The target is 5-carboxymethyl-2-hydroxymuconate isomerase from Flavobacterium.

Target sequence: MPNFIIECSENVLRLKSADDIMQEVFNSALSTDLFTAPEIKVRINPFSHYNNGNTLSDFIHVFGYIMEGRNEEQKNNLSKAIVTKLNTILPEVKSISMNIDDFQKAGYFNCKMI

Starting minibinder sequence: NREEEEARAREAAFNYARWLYRRELRRRTGGDEVTPRENAALLAVGLRFLGEKLAEDGSEDSDEIRAWFNRNEKRVERAVLREVRRRGQ

The two are predicted to dock like this:
């Protein structure tokens, strides 16, 4: 159940709409062949207050939380696909990054498992 | 529901076969575009190995399918390359 949480400076949403950004992240994650479409969740949080290396320059960071079991090559494909897409559609933003954290299956539960 | 779970299981297996083939394409050509004929081969191989996995433990959980495929990666990759080559003849 991958969750992609996009954090960005508020100005990024004036450059490209929240819906468009979320859709491109969704499409990029889907393109990796690591997930099925119904599994992918994407959301975005803009920040009006931040410090980016002691500046107010724009940024985007994506937190990827995915179920354990994918290998390092698969994770690299994922972060590379998403960051590359964001760099392409938002070339004005010079600070674009992503990390991926696994969550353990043992601690995971959802309502379909009831 | 059960139908949705079965559909996701088949999709997970297909996606794994496709991931392997696209990795090979990138190594050989620098691109990773897959043709409809190649996708048909990838689906066939994915479903064959899914059948093998389900015969072992019966679980259609997508994460367990991916873990099983990871443990059998070399076998799946060889089958993928063979099937794509066979259908391209």
């Amino acid at each position: 159940m991958p969750n992609f949480i996009i954090e960005c400076s508020e100005n990024v949403l004036r450059l490209k709409s929240a819906d468009d950004i979320m859709q491109e992240v969704f499409n990029s994650a889907l393109s990796t062949d690591l997930f099925t479409a119904p599994e992918i969740k994407v959301r975005i949080n803009p920040f009006s207050h931040y410090n980016n290396g002691n500046t107010l320059s724009d940024f985007i960071h994506v937190f990827g939380y995915i179920m354990e079991g994918r290998n390092e090559e698969q994770k690299n494909n994922l972060s590379k696909a998403i960051v590359t897409k964001l760099n392409t559609i938002l070339p004005e933003v010079k600070s674009i990054s992503m990390n991926i954290d696994d969550f353990q299956k043992a601690g995971y539960f959802n309502c379909k498992m009831i | 529901n059960r139908e949705e779970e079965e559909a996701r299981a088949r999709e997970a297996a297909f996606n794994y076969a496709r991931w392997l083939y696209r990795r090979e394409l990138r190594r050989r050509t620098g691109g990773d575009e897959v043709t409809p004929r190649e996708n048909a081969a990838l689906l066939a191989v994915g479903l064959r190995f899914l059948g093998e996995k389900l015969a072992e433990d019966g679980s259609e959980d997508s994460d367990e399918i991916r873990a099983w495929f990871n443990r059998n990666e070399k076998r799946v990759e060889r089958a993928v390359l063979r099937e794509v080559r066979r259908r391209g003849q």

None of these binders has been made or assayed; all structures and binding outcomes are computed predictions.

The first variant carries R23→E in binder helix 1, where the arginine lies against target E73 and forms a salt bridge with it. Under this swap, the predicted affinity moves downward, and the starting design remains the parent. The variant has no reliably modelled pose. A likely cause is the charge reversal, which turns attraction to target E73 into repulsion.

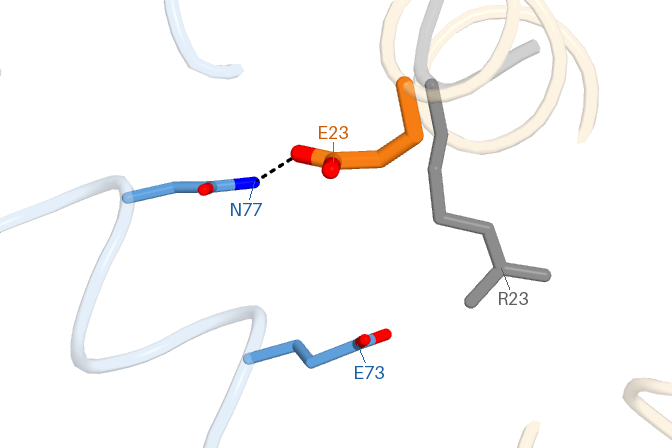
Binder R23→E near target E73 and N77, with the old side chain in gray, the new one in orange and target residues in blue. These views use one predicted model apiece and draw its polar contacts as dashes; the text goes by what most predictions agree on, which may be fewer bonds.

R22→N changes the neighbouring binder arginine, which forms a salt bridge with target D33 and a hydrogen bond to the backbone of target S31. In silico, affinity declines sharply relative to the parent, and the swap is dropped. The model cannot place this variant with confidence. Asparagine can donate hydrogen bonds, but it is neutral and probably too short to span the same gap.

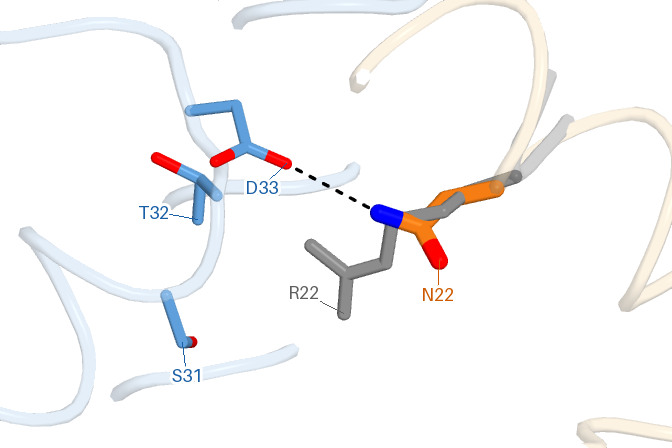
Binder R22→N with target S31, T32 and D33.

S62→Y puts an aromatic ring in binder helix 3, where the serine only grazes target E39. With this swap, predicted binding improves greatly, and the variant becomes the parent. Y62 rests against target L34, F35 and T36 and hydrogen-bonds to the L34 backbone. Nearby, binder R66 gives up its salt bridge to target E39 and its packing against target R70, instead touching target L34 and bonding to the backbone of target D33. Binder E64 now packs against target K105, and binder D63 is no longer close to the like-charged target E39. The gain plausibly comes from covering a loop that serine could not reach, helped by these adjustments.

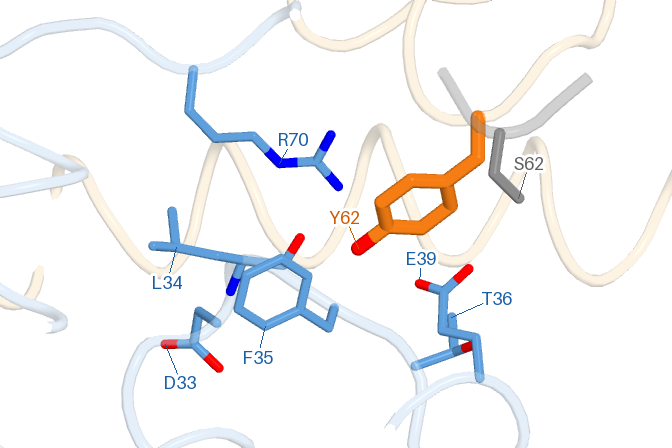
Binder S62→Y with target D33 to T36, E39 and R70.

R18→K exchanges one positive side chain for another in binder helix 1, where the arginine packs against target D33 and pairs with its charge. The prediction for this variant is a large regression from the parent, which stays in place. Lysine keeps both the packing and the salt bridge, so the contacts do not explain the loss. Arginine's broad guanidinium group may simply fit the carboxylate better.

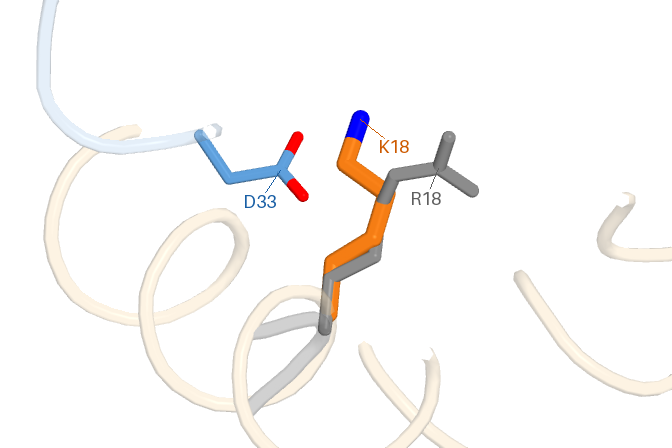
Binder R18→K beside target D33.

N70→E alters a binder helix 3 residue that, in the parent, rests on target N71 and hydrogen-bonds to target N71, Q74 and the G69 backbone. Under this swap, computed affinity moves far downward, so the asparagine stays. No dependable pose emerges. The glutamate side chain is longer, charged and unable to donate hydrogen bonds, any of which could upset a network built around an amide.

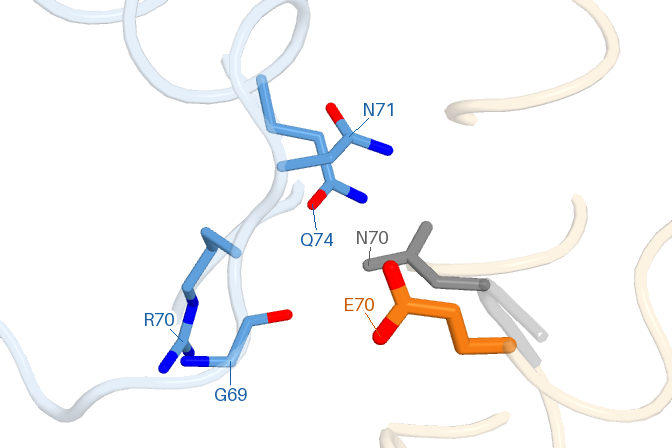
Binder N70→E with target G69, R70, N71 and Q74.

R23→V places a short, branched side chain where the binder's arginine pairs with target E73. In silico, the variant's affinity falls far below the parent's, and it is set aside. Its placement on the target is uncertain. Valine brings no negative charge, which suggests that losing the arginine's reach and salt bridge is costly even without added repulsion.

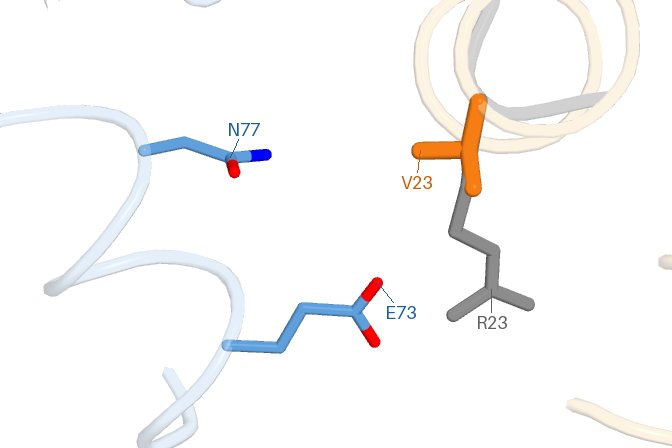
Binder R23→V laid onto the parent's pose, with target E73 and N77.

R18→Y replaces a binder arginine that is salt-bridged to target D33 with a neutral aromatic residue. With this swap, modelled binding weakens greatly, and the parent is kept. There is no trustworthy pose to inspect. Tyrosine cannot form the salt bridge, but since lysine also fares poorly, the position seems to need arginine's shape as well as its charge.

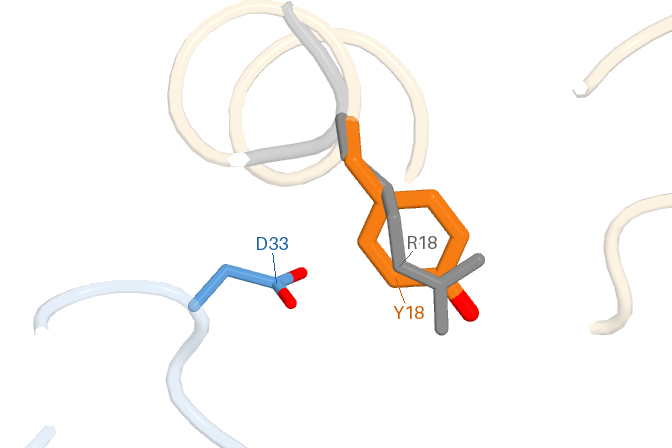
Binder R18→Y overlaid on the parent's pose, beside target D33.

E11→D shortens an acidic side chain in binder helix 1 that leans on target T36. The predicted result is essentially no change from the parent, and the swap is not carried forward. Aspartate still reaches target T36, so this contact appears to tolerate either length.

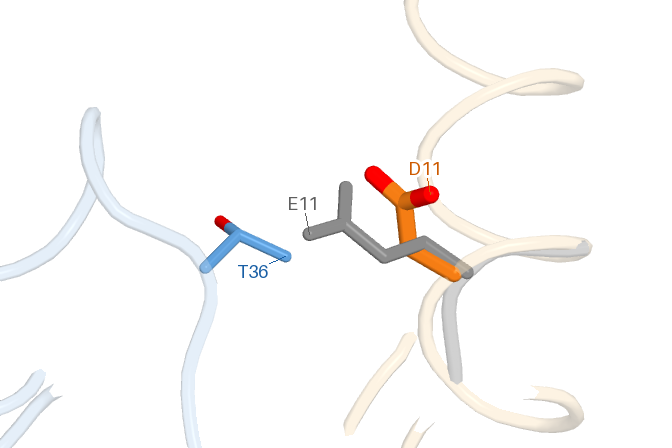
Binder E11→D next to target T36.

R66→V removes a charge from binder helix 3. The arginine hydrogen-bonds to the backbone of target D33 and touches target L34, while sitting near the similarly positive target R70. Under this swap, predicted affinity hardly moves, and the parent is retained. Valine packs against target R70 without making the arginine's contacts, and binder Y62 loses its hydrogen bond to the target L34 backbone. Relief from charge repulsion and the new packing may roughly offset those losses.

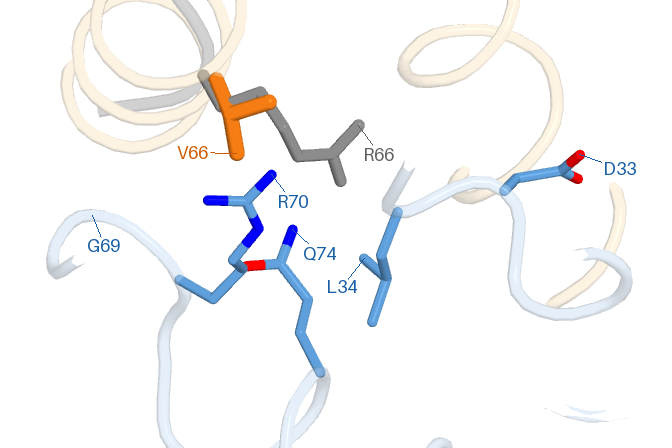
Binder R66→V with target D33, L34, G69, R70 and Q74.

Y62→F takes the hydroxyl off the binder ring that covers target L34, F35 and T36 and bonds to the L34 backbone. In silico, affinity declines steeply relative to the parent, so tyrosine stays. The phenylalanine lies against target E39 instead. Binder N70 loses its hold on target N71, and binder E64 its packing on target K105, although binder N15 and R66 gain hydrogen bonds to the backbone of target F35 and L34, respectively. The hydroxyl may help seat the ring on the loop. Its hydrogen bond alone is an unlikely explanation, because R66→V loses that bond at little predicted cost.

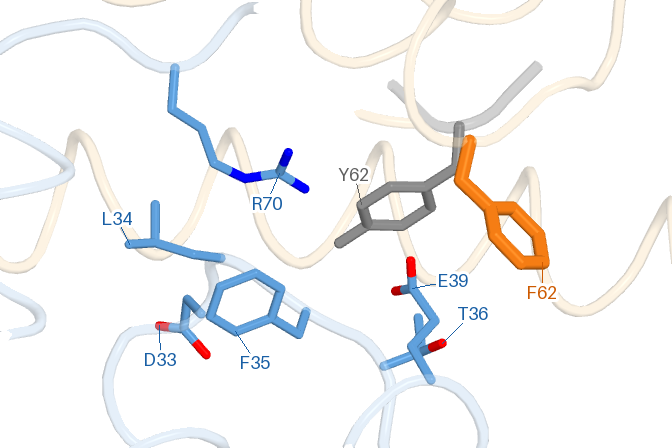
Binder Y62→F with target D33 to T36, E39 and R70.

E73→N neutralizes a glutamate in binder helix 3 that sits near a like charge, the target's own E73. With this swap, predicted binding weakens severely, and the glutamate is kept. The model finds no convincing arrangement for the complex. Removing a repulsion would ordinarily help, and the parent's contacts do not account for this result.

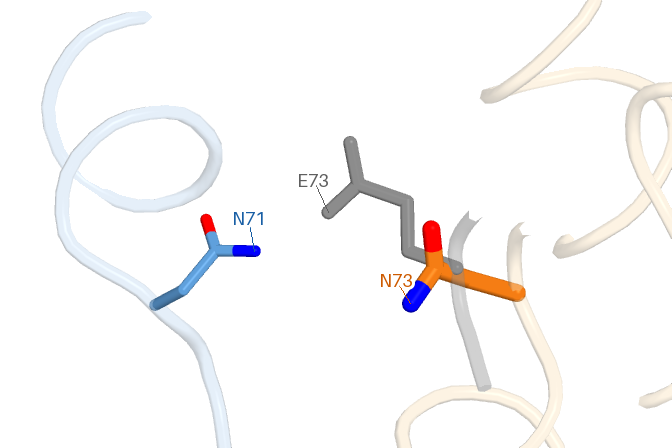
Binder E73→N near target N71.

W19→R puts a flexible, positive side chain in binder helix 1, where tryptophan lies across target E73 and Q74. The computed outcome is a major regression from the parent, and the swap is discarded. The variant's pose is unresolved. Arginine could in principle pair with target E73, but the broad, rigid surface of the indole ring probably matters more here.

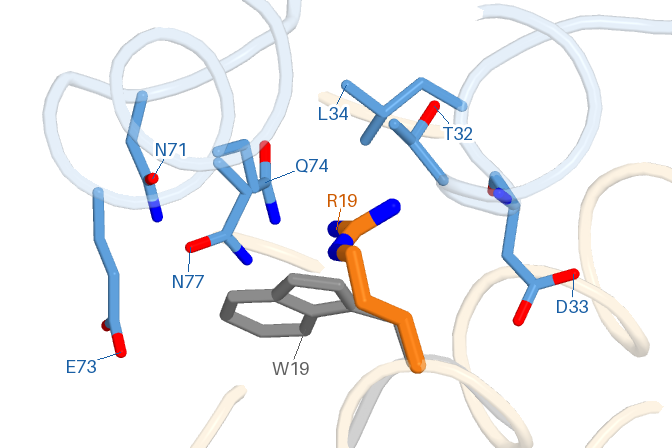
Binder W19→R laid onto the parent's pose, with target residues including D33, L34, E73 and Q74.

N70→A trims away the binder amide that bonds to target G69, N71 and Q74. Under this swap, modelled affinity moves downward, and the parent stands. Alanine makes no lasting contact with the target. Binder Y16 gains a hydrogen bond to target Q74, but binder Y62, D63 and E64 lose their packing on target L34, M67 and K105, respectively. Together with the glutamate variant, this suggests that the amide's hydrogen bonds help hold helix 3 in position.

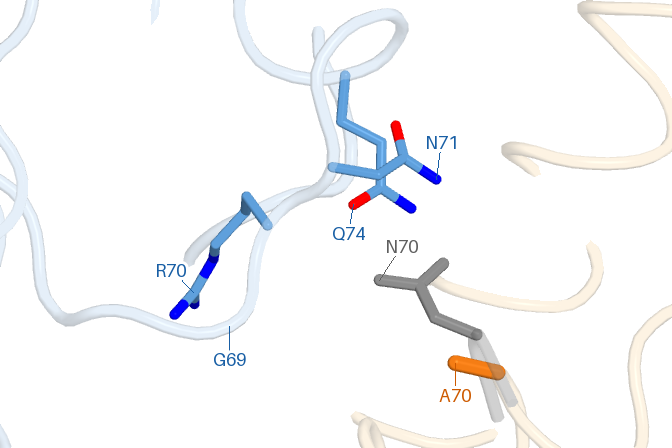
Binder N70→A with target G69, R70, N71 and Q74.

R23→E comes up again, now in the parent carrying Y62, where binder R23 still forms its salt bridge with target E73. In silico, affinity drops far below that of the parent, which is kept. Once more the variant cannot be placed reliably. The added packing in helix 3 apparently does not make up for setting an acid opposite target E73.

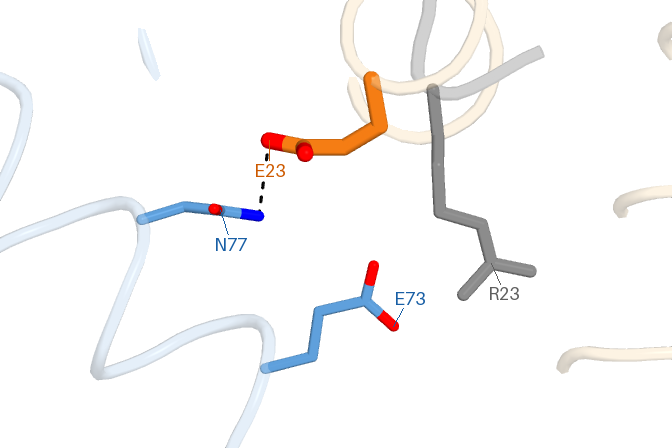
Binder R23→E in the Y62 background, with target E73 and N77.

A67→Y adds bulk in binder helix 3, where alanine only brushes target G69. With this swap, predicted binding weakens substantially, so alanine remains. The tyrosine does pack against target G69, but binder N70 loses its hydrogen bond and packing with target N71. The large ring may hold the helix away from this loop, disturbing a more useful contact than the one it adds.

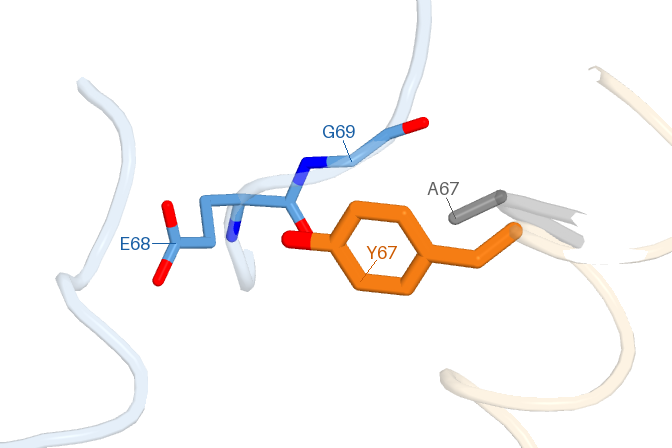
Binder A67→Y beside target E68 and G69.

R66→Y replaces the binder arginine that bonds to the target D33 backbone, touches target L34 and lies near the positive target R70. The prediction is an improvement on the parent, and this variant takes its place. Y66 keeps the D33 hydrogen bond and L34 contact while also packing against target R70 and Q74. Binder A67 settles against target G69, though binder Y62 loses its backbone hydrogen bond to target L34. Like valine, tyrosine removes the repulsion, and its advantage probably lies in also preserving the arginine's contacts and covering more surface.

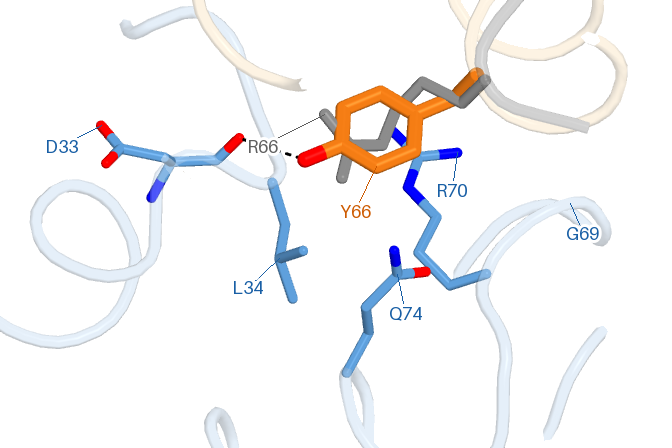
Binder R66→Y with target D33, L34, G69, R70 and Q74.

E64→D shortens a glutamate in binder helix 3 that rests against target K105 in the new parent. Under this swap, predicted affinity moves sharply downward, and the swap is not adopted. Aspartate forms a salt bridge with target K105, but binder Y66 loses contact with target Q74, and binder A67 no longer packs against target G69. Reaching the lysine with a shorter side chain may shift the helix at the expense of packing further along.

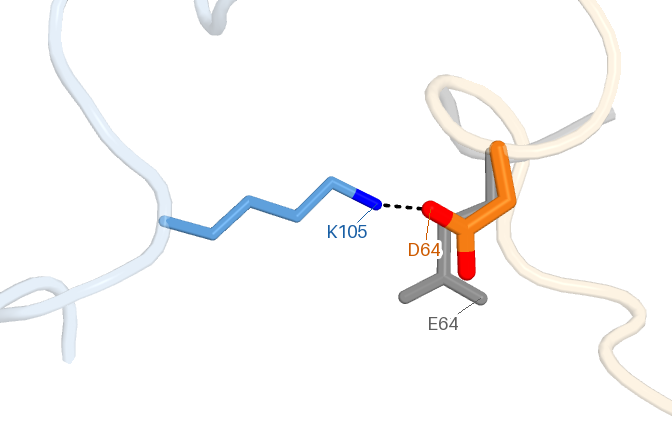
Binder E64→D next to target K105.

The best design overall carries S62→Y and R66→Y. Its interface is modelled with confidence, and it is predicted to bind far better than the starting design.

Final sequence: NREEEEARAREAAFNYARWLYRRELRRRTGGDEVTPRENAALLAVGLRFLGEKLAEDGSEDYDEIYAWFNRNEKRVERAVLREVRRRGQ

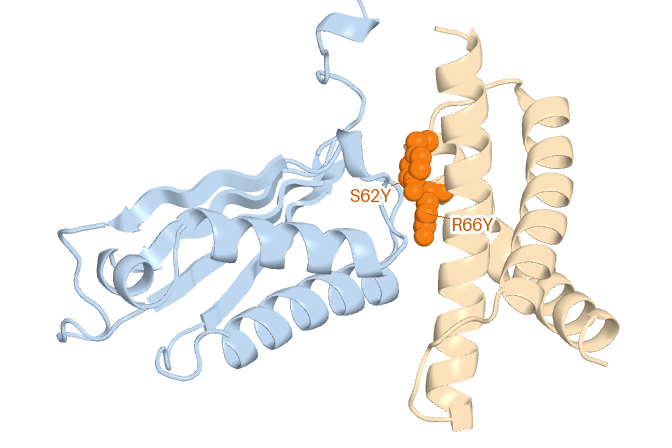
The whole final complex, with the target in pale blue, the binder in pale orange and the side chains changed by S62→Y and R66→Y as orange spheres.

Against this target, the predictions favor a binder whose helix 1 meets the acidic residues with arginines: binder R18 and R22 at target D33, and binder R23 at target E73. Binder W19 supplies a broad aromatic face for target E73 and Q74, while binder position 11 accepts either glutamate or aspartate.

In helix 3, they favor tyrosine at position 62 to cover target L34 to T36, and tyrosine at 66 to span target D33, L34, R70 and Q74. Around these, the preferred binder residues are glutamate at 64 against target K105, a small alanine at 67 against target G69, and asparagine at 70 to hydrogen-bond with target G69, N71 and Q74. Binder E73 is also best kept, for reasons the contacts leave unclear. Binder R8, D61 and D63 form modelled salt bridges with target E39, K105 and R70, respectively, though no variant tests them.

The predictions argue against removing or reversing the charges that face target D33 and E73, replacing binder W19 with arginine, losing the amide at binder position 70, or crowding position 67. They also caution against assuming that conservative swaps are safe, since R18→K, Y62→F and E64→D each carry a large predicted cost.